User: The target is a DUF3783 domain-containing protein from Eubacteriales: MKETILLFHIPDKEKLLKIEMALFPLHVRLKHVKEEEYHQPLGVLAGIKDAVPAEGTYTGSALPDTMVVFAFFDDNRLNQALAALKKSGAGPLPYKAVLTPTNQFWTAHECFTELKREHEAMTP

The starting binder is a nanobody, numbered sequentially rather than by an antibody scheme: EVQLVESGGGLVQPGRSLTLSCAASGFTVSTASMGWYRQAPGKQRELVAAIVNERINYADSVKGRFTISRDNAKNSIYLQMNSLRPEDTALYYCAREYTRIDVGPKIVWGQGTQVTVSS

Co-folded model of the target and the binder:
Amino acid sequence: MKETILLFHIPDKEKLLKIEMALFPLHVRLKHVKEEEYHQPLGVLAGIKDAVPAEGTYTGSALPDTMVVFAFFDDNRLNQALAALKKSGAGPLPYKAVLTPTNQFWTAHECFTELKREHEAMTP
Amino acid sequence: EVQLVESGGGLVQPGRSLTLSCAASGFTVSTASMGWYRQAPGKQRELVAAIVNERINYADSVKGRFTISRDNAKNSIYLQMNSLRPEDTALYYCAREYTRIDVGPKIVWGQGTQVTVSS
Repeated sequence: MKETILLFHIPDKEKLLKIEMALFPLHVRLKHVKEEEYHQPLGVLAGIKDAVPAEGTYTGSALPDTMVVFAFFDDNRLNQALAALKKSGAGPLPYKAVLTPTNQFWTAHECFTELKREHEAMTP
Repeated sequence: EVQLVESGGGLVQPGRSLTLSCAASGFTVSTASMGWYRQAPGKQRELVAAIVNERINYADSVKGRFTISRDNAKNSIYLQMNSLRPEDTALYYCAREYTRIDVGPKIVWGQGTQVTVSS
């Protein structure tokens, strides 16, 4: 599978450009996920073979913040992508996830909620 | 430290049932992303079942036969395996999954419990 980065909710065009320029040399697939797709499973958005798309279009709220999901990376390539983002000048990106066998079935909002919950569950 | 201890594996005949248990320490299972994986000899480890809050997902090969559950009071998850088949033979692992990139290992594994389905 081609290394893919899903980009959610980046309304600041300057921030988006910095992210795109930082990731360009890695030759990964960038997918700018539109809000009408926020009901889709992450695996569908990432292009997992045989993933089943949800019907309809999303009409709910935007994500509360930017989310980035990394799919089909090995550890070395993931570290390269993270380093590139750190040097991009785009500012902090606190909500970054890895596509997993479990979360491929989650929607964007479900994934975002879990990113926040995992932080709280690790903090007494 | 996060630890996962599986138990309940064994040798069973085809068509029979078995319940696997996973006792967790170092975190609370009630809000954790947890799952069961299995690895047959010479194959890659594959997801069998996952549970996060109210969401449950199964691999197609086990749907209708296996049930994942959680007991918050015992800080444990379980895998009820019914109608076992020889192809279910594998080392079964309990796993704690982390979605966030910036926390330690993405998956913490138990040591595994062997399930062998044979006549």

Advisor: All structures and mutation effects here come from computational predictions, not measurements.

User: Binder R55, in CDR2, rests against target E110. What does R55T do?

Advisor: It scores below the starting design, which is kept. The mutant has no reliably predicted pose, so its contacts are unknown. Threonine may lack the reach or charge that suits an acidic neighbor.

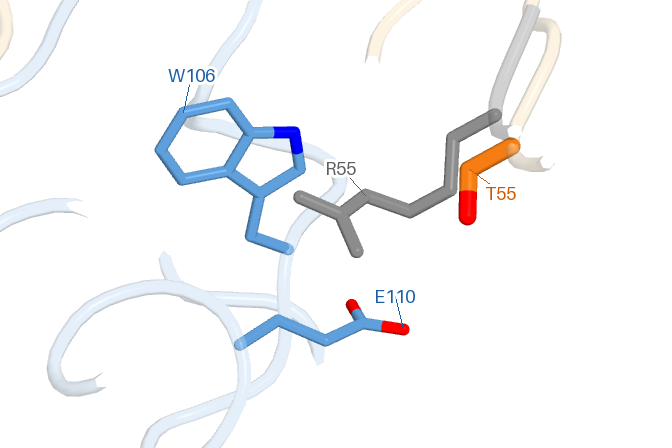
R55T is shown with the old side chain in gray, the new one in orange, and target W106 and E110 in blue. In every panel, a dashed line is a polar contact in that particular model; the description keeps to bonds found in a majority of the models.

User: Binder T99, in CDR3, touches target A97, W106 and L115, and its backbone hydrogen-bonds to target V98 and E118. What about T99N?

Advisor: The prediction is essentially unchanged, so T99 stays. Asparagine keeps the backbone bonds and the W106 contact, and trades target A97 and L115 for hydrogen bonds to N103 and E118. The polar gains may offset the lost packing.

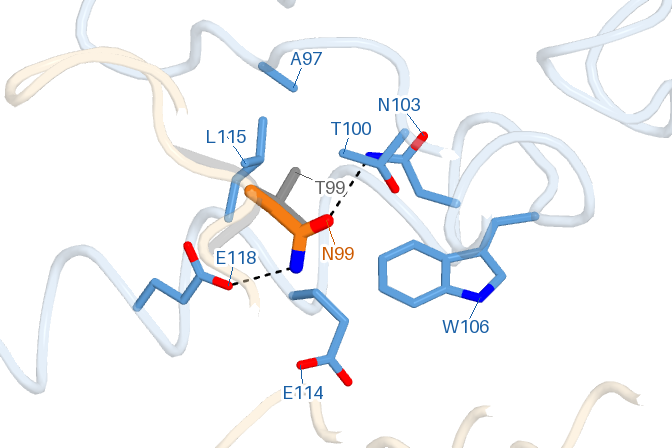
T99N is shown with target N103, W106, L115 and E118.

User: How does T31Y/Y98I/K106Y fare? Binder T31 grazes target R117, binder Y98 grazes target E118, and binder K106 touches target V98 while forming a salt bridge with D75.

Advisor: It brings a large predicted loss and is dropped. With no dependable pose and several changes at once, no single mutation can be blamed.

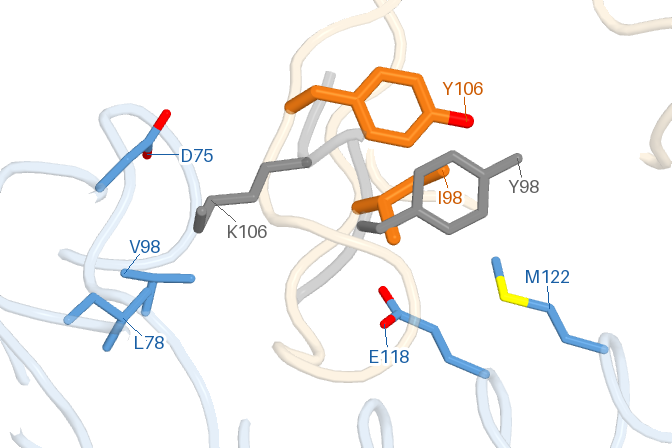
K106Y and Y98I appear with target D75, V98 and E118.

User: Binder I101 sits among target F70, L78, L82, K96, A97 and V98, pairing backbones with K96. What happens with I101V?

Advisor: It is predicted to strengthen binding and becomes the best design so far. Valine keeps the same contacts, although binder K106 loses its salt bridge to target D75. The contacts do not explain the gain; perhaps the smaller branched side chain fits this hydrophobic pocket more easily.

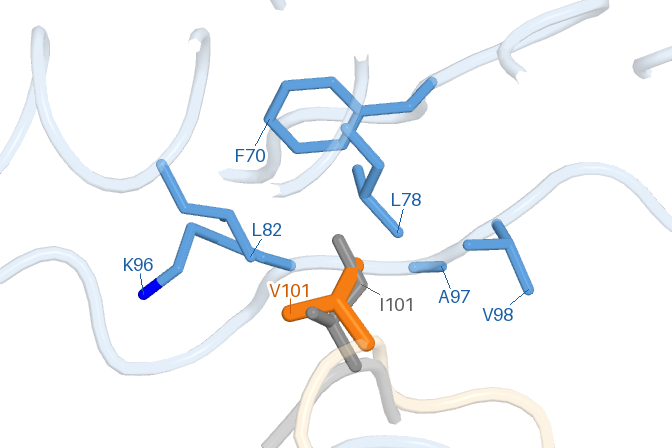
I101V is shown among target F70, L78, L82 and V98.

User: And V52A/N53V/K106Y? Binder V52 lies against target W106, binder N53 skims target R117, and binder K106 touches target V98.

Advisor: This mutant scores level with the best design so far and is not kept. A52 still meets target W106, V53 leans on target R117, and Y106 reaches target L78 as well as V98. The extra contacts may count for little, or opposing effects may cancel.

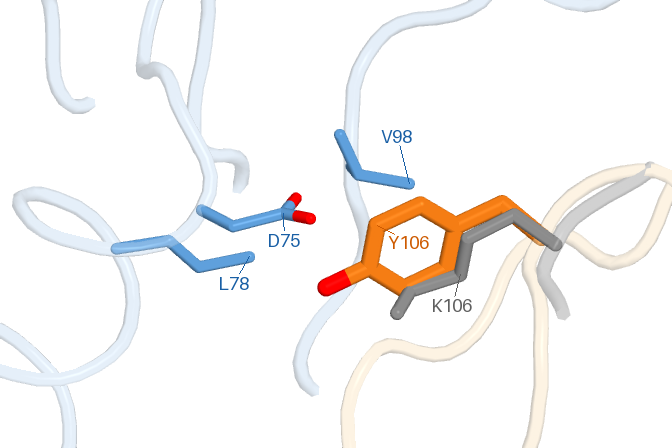
K106Y appears beside target D75, L78 and V98.

User: Binder R55 touches target W106 and forms a salt bridge with E110. Binder E97 hydrogen-bonds to target T100 and T102, and binder R100 lies along target L115, E118 and H119. What does R55Y/E97F/R100F do?

Advisor: The calculation strongly disfavors it, and it is discarded. No trustworthy pose emerges. Replacing charged residues with aromatic rings plausibly sacrifices the salt bridge and side-chain hydrogen bonds, but the individual costs cannot be separated.

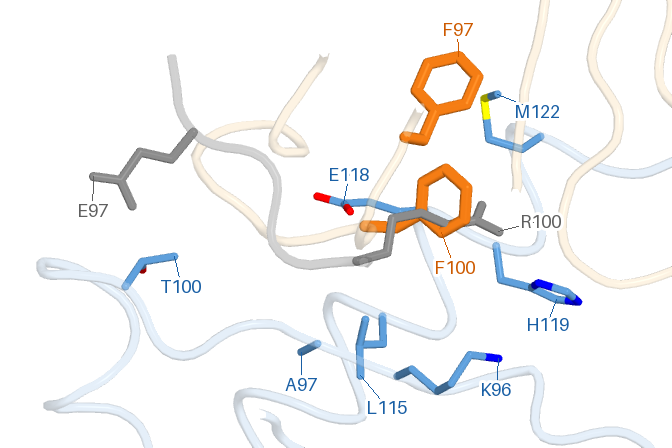
R100F and E97F are shown with target T100, L115, E118 and H119.

User: What about Y98I alone? Binder Y98 only brushes target T100 and E118.

Advisor: It is predicted to weaken binding, so tyrosine stays. Isoleucine only brushes target E118, and such faint contacts explain little. The ring may instead support the shape of CDR3.

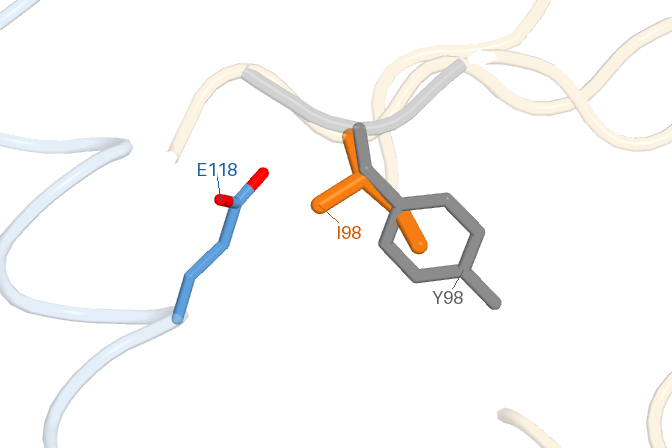
Y98I is shown near target E118.

User: How does T99N behave with V101 in place? Binder T99 still touches target A97, W106 and L115.

Advisor: There is no clear predicted change, and it is not adopted. Asparagine again hydrogen-bonds to target N103 and E118 while giving up A97 and L115, which suggests the same even trade.

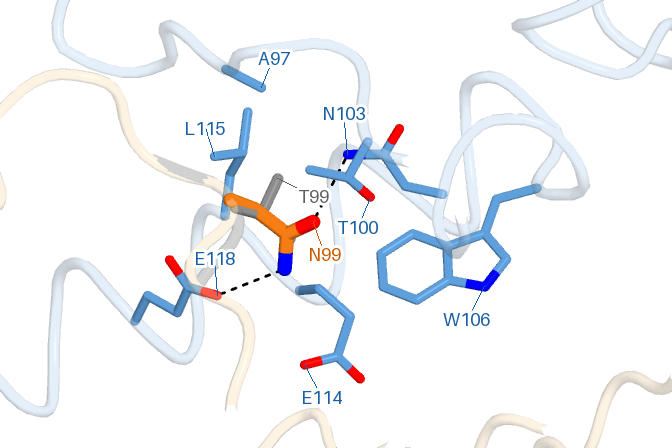
T99N appears among target A97, N103, W106 and E118.

User: What does Y98F do to that binder tyrosine at the fringe of target T100 and E118?

Advisor: It scores about the same as the best design so far, which keeps Y98. Phenylalanine makes only glancing contact with target V98, T100 and E118. Set beside Y98I, this suggests that the ring matters and the hydroxyl is dispensable.

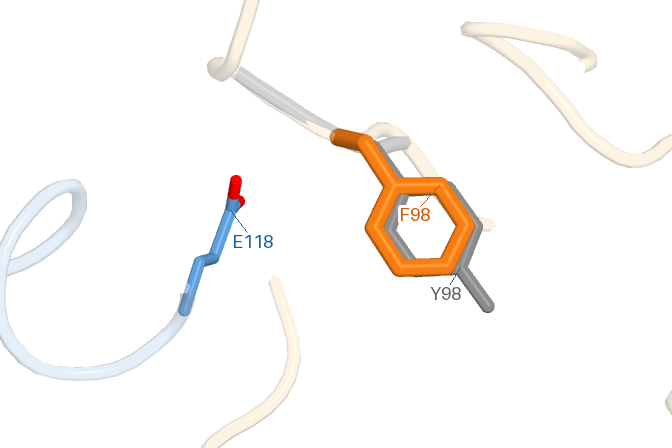
Y98F is shown beside target E118.

User: Binder K106 rests on target V98. What follows from reversing its charge with K106D?

Advisor: A predicted loss, so lysine stays. Aspartate still touches target V98 but puts a negative charge near target D75. Repulsion between them is a likely cause.

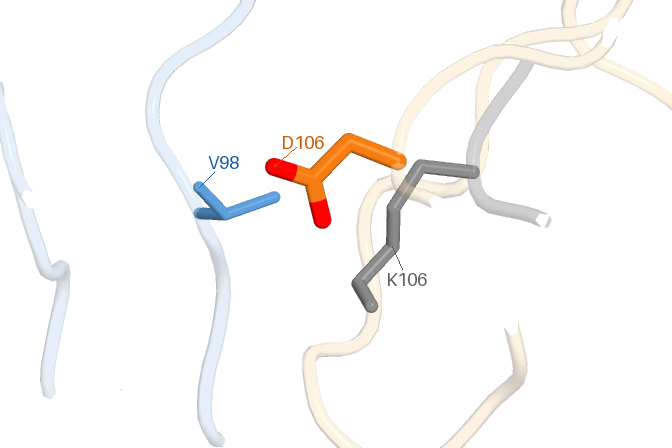
K106D appears with target V98.

User: Binder V52, N57 and K106 touch target W106, F105 and V98, respectively. How does V52I/N57L/K106R compare?

Advisor: It scores far below the best design so far and is set aside. Each new residue keeps its partner, and binder R106 even forms a salt bridge with target D75. The contacts do not account for the loss, and they show that an added salt bridge is no guarantee of a better prediction.

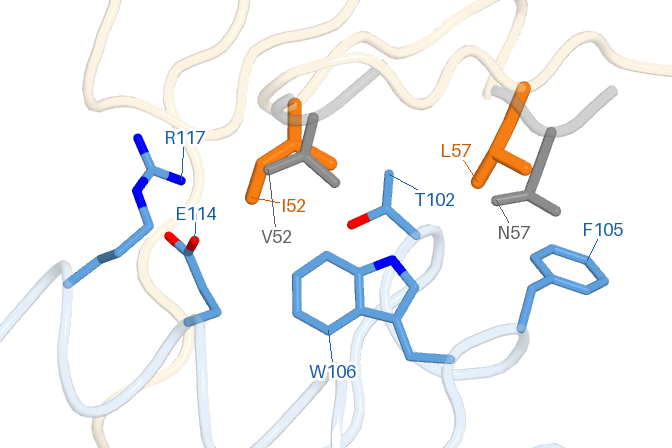
V52I and N57L are shown with target F105 and W106.

User: And Y98V, given binder Y98's light contact with target T100 and E118?

Advisor: The calculation disfavors it, and Y98 remains. The new valine just skims target V98, T100 and E118. Like isoleucine, it branches close to the backbone and may be a poor substitute for a flat ring in supporting the loop.

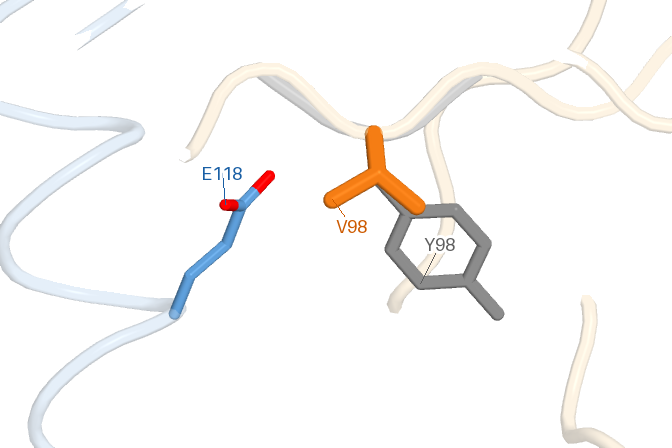
Y98V is shown near target E118.

User: What about S33T/N53R/T99N? Binder S33, in CDR1, grazes target T102 and W106, binder N53 grazes target R117, and binder T99 touches target A97, W106 and L115.

Advisor: This is a predicted gain, and all three mutations join I101V in the best design so far. T33 settles against target T102 and W106. R53 forms a salt bridge with target E114 and lies against target R117 despite their like charges. N99 hydrogen-bonds to target N103 and E118. Since T99N alone is neutral, the added packing or salt bridge may be responsible, though the mutations could also act together.

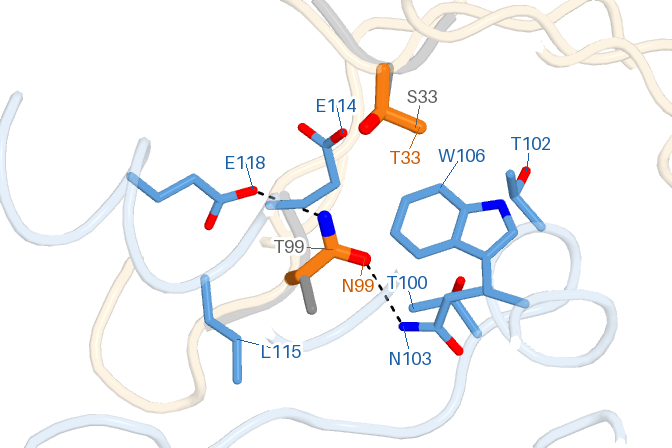
T99N and S33T appear with target T102, N103, W106 and E118.

User: Binder R55 now touches target E110 and forms a salt bridge with target E114. What does R55Y do?

Advisor: It is predicted to weaken binding greatly, so arginine stays. Tyrosine still touches E110 but cannot form the salt bridge, and binder V101 loses contact with target V98. Together with R55T, this suggests that the acidic patch prefers a long, positive side chain.

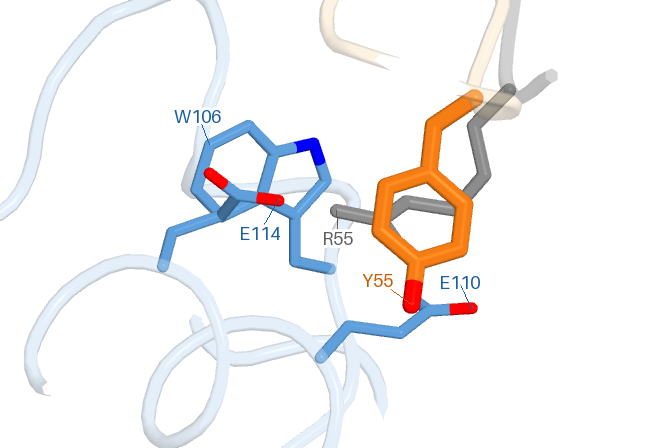
R55Y is shown with target W106, E110 and E114.

User: Binder R100 lies against target E118 and hydrogen-bonds to H119, binder V103 has no consistent partner, and binder K106 touches target V98. How does R100F/V103I/K106F fare?

Advisor: It scores below the best design so far and is not kept. F100 meets target L115, E118 and H119, I103 reaches target M122, and F106 stays on target V98. The hydrogen bond to H119 disappears, as does binder V101's contact with target L78. The bulkier residues may shift the loop, but none is tested alone.

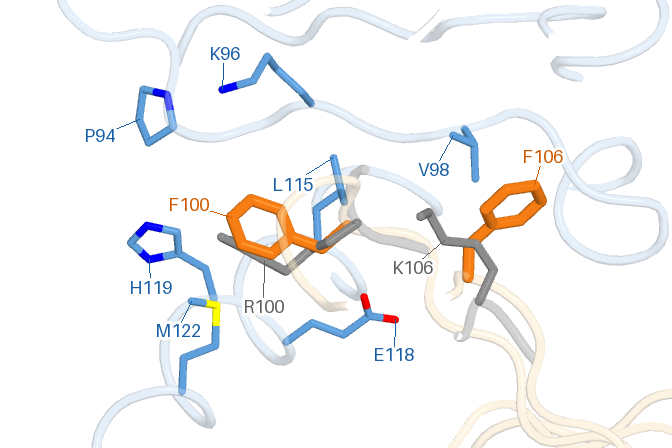
R100F and K106F appear with target V98, L115, E118 and H119.

User: What about R100Q, replacing that same binder arginine beside target E118 and H119?

Advisor: The calculation has no real preference, so R100 is retained. Glutamine lies along target L115, E118 and H119 and hydrogen-bonds with E118. A long polar side chain seems sufficient here, even without a charge.

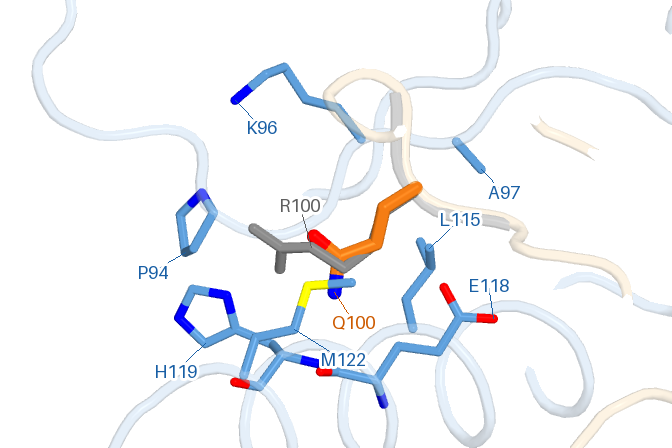
R100Q is shown with target L115, E118 and H119.

User: Binder T33 sits against target T102 and W106. What happens with T33I?

Advisor: It is favored by the calculation and becomes the best design so far. Isoleucine touches only target W106, which also gains a hydrogen bond from binder N57 and loses contact with binder N99. Binder R100 trades its bond to target H119 for contact with M122, and binder V101 leaves target V98. A larger nonpolar side chain may suit the tryptophan ring, though these other shifts could contribute.

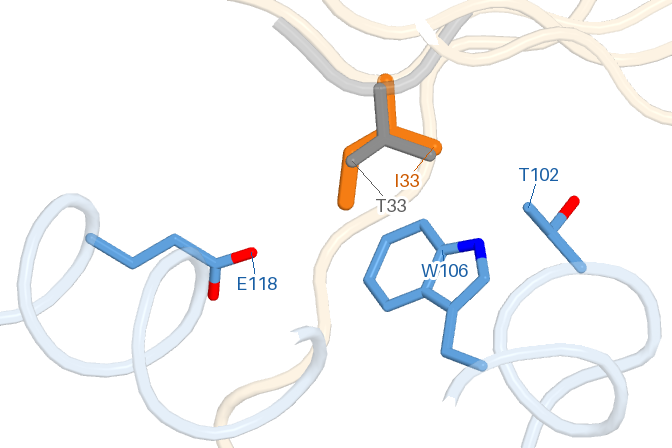
T33I appears beside target T102 and W106.

User: Binder Y98 now lightly brushes target V98, T100 and E118. What does Y98L do?

Advisor: It causes a large predicted loss and is rejected. Leucine makes firmer contact with target E118, and binder E97 gains a hydrogen bond to target T100, so the contacts offer no explanation. The result fits the idea that the loop needs an aromatic ring here.

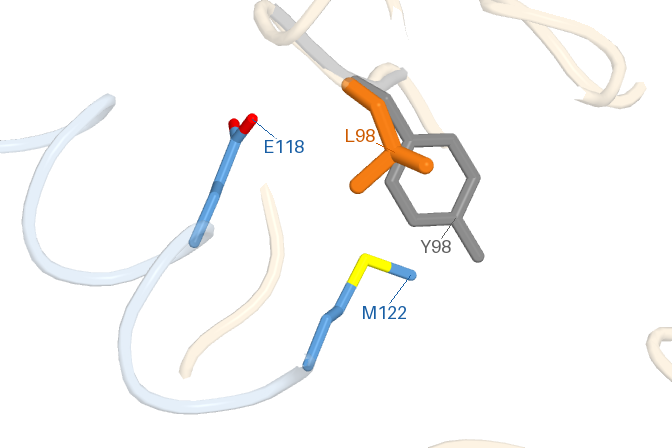
Y98L is shown with target E118 and M122.

User: Which design is best overall?

Advisor: The S33I/N53R/T99N/I101V mutant, which scores far above the start and has a confidently predicted interface: EVQLVESGGGLVQPGRSLTLSCAASGFTVSTAIMGWYRQAPGKQRELVAAIVRERINYADSVKGRFTISRDNAKNSIYLQMNSLRPEDTALYYCAREYNRVDVGPKIVWGQGTQVTVSS

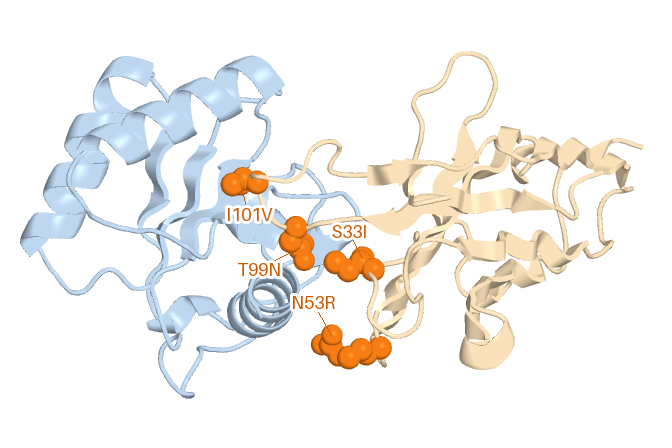
The whole final complex shows the target in pale blue, the binder in pale orange, and side chains that differ from the start as orange spheres.

User: What does this target want from a binder?

Advisor: The predictions favor a CDR3 that pairs its backbone with the target strand at K96 and V98. Binder position 101 occupies the pocket of target F70, L78 and L82, with valine preferred over isoleucine. Binder position 99 accepts threonine or asparagine, and position 100 arginine or glutamine.

Around target W106, the favored design uses nonpolar I33 and V52 and a hydrogen bond from N57. Binder Y37, L47 and A50 cover target P101 and T102, and binder E97 hydrogen-bonds to T102, though these positions are not tested singly. The acidic target patch at E110 and E114 favors arginine at binder position 55, and possibly at 53.

The predictions argue against replacing binder R55 with threonine or tyrosine, or placing a negative charge at binder position 106, near target D75. They also disfavor aliphatic residues at binder position 98, where tyrosine or phenylalanine is preferred despite hardly meeting the target.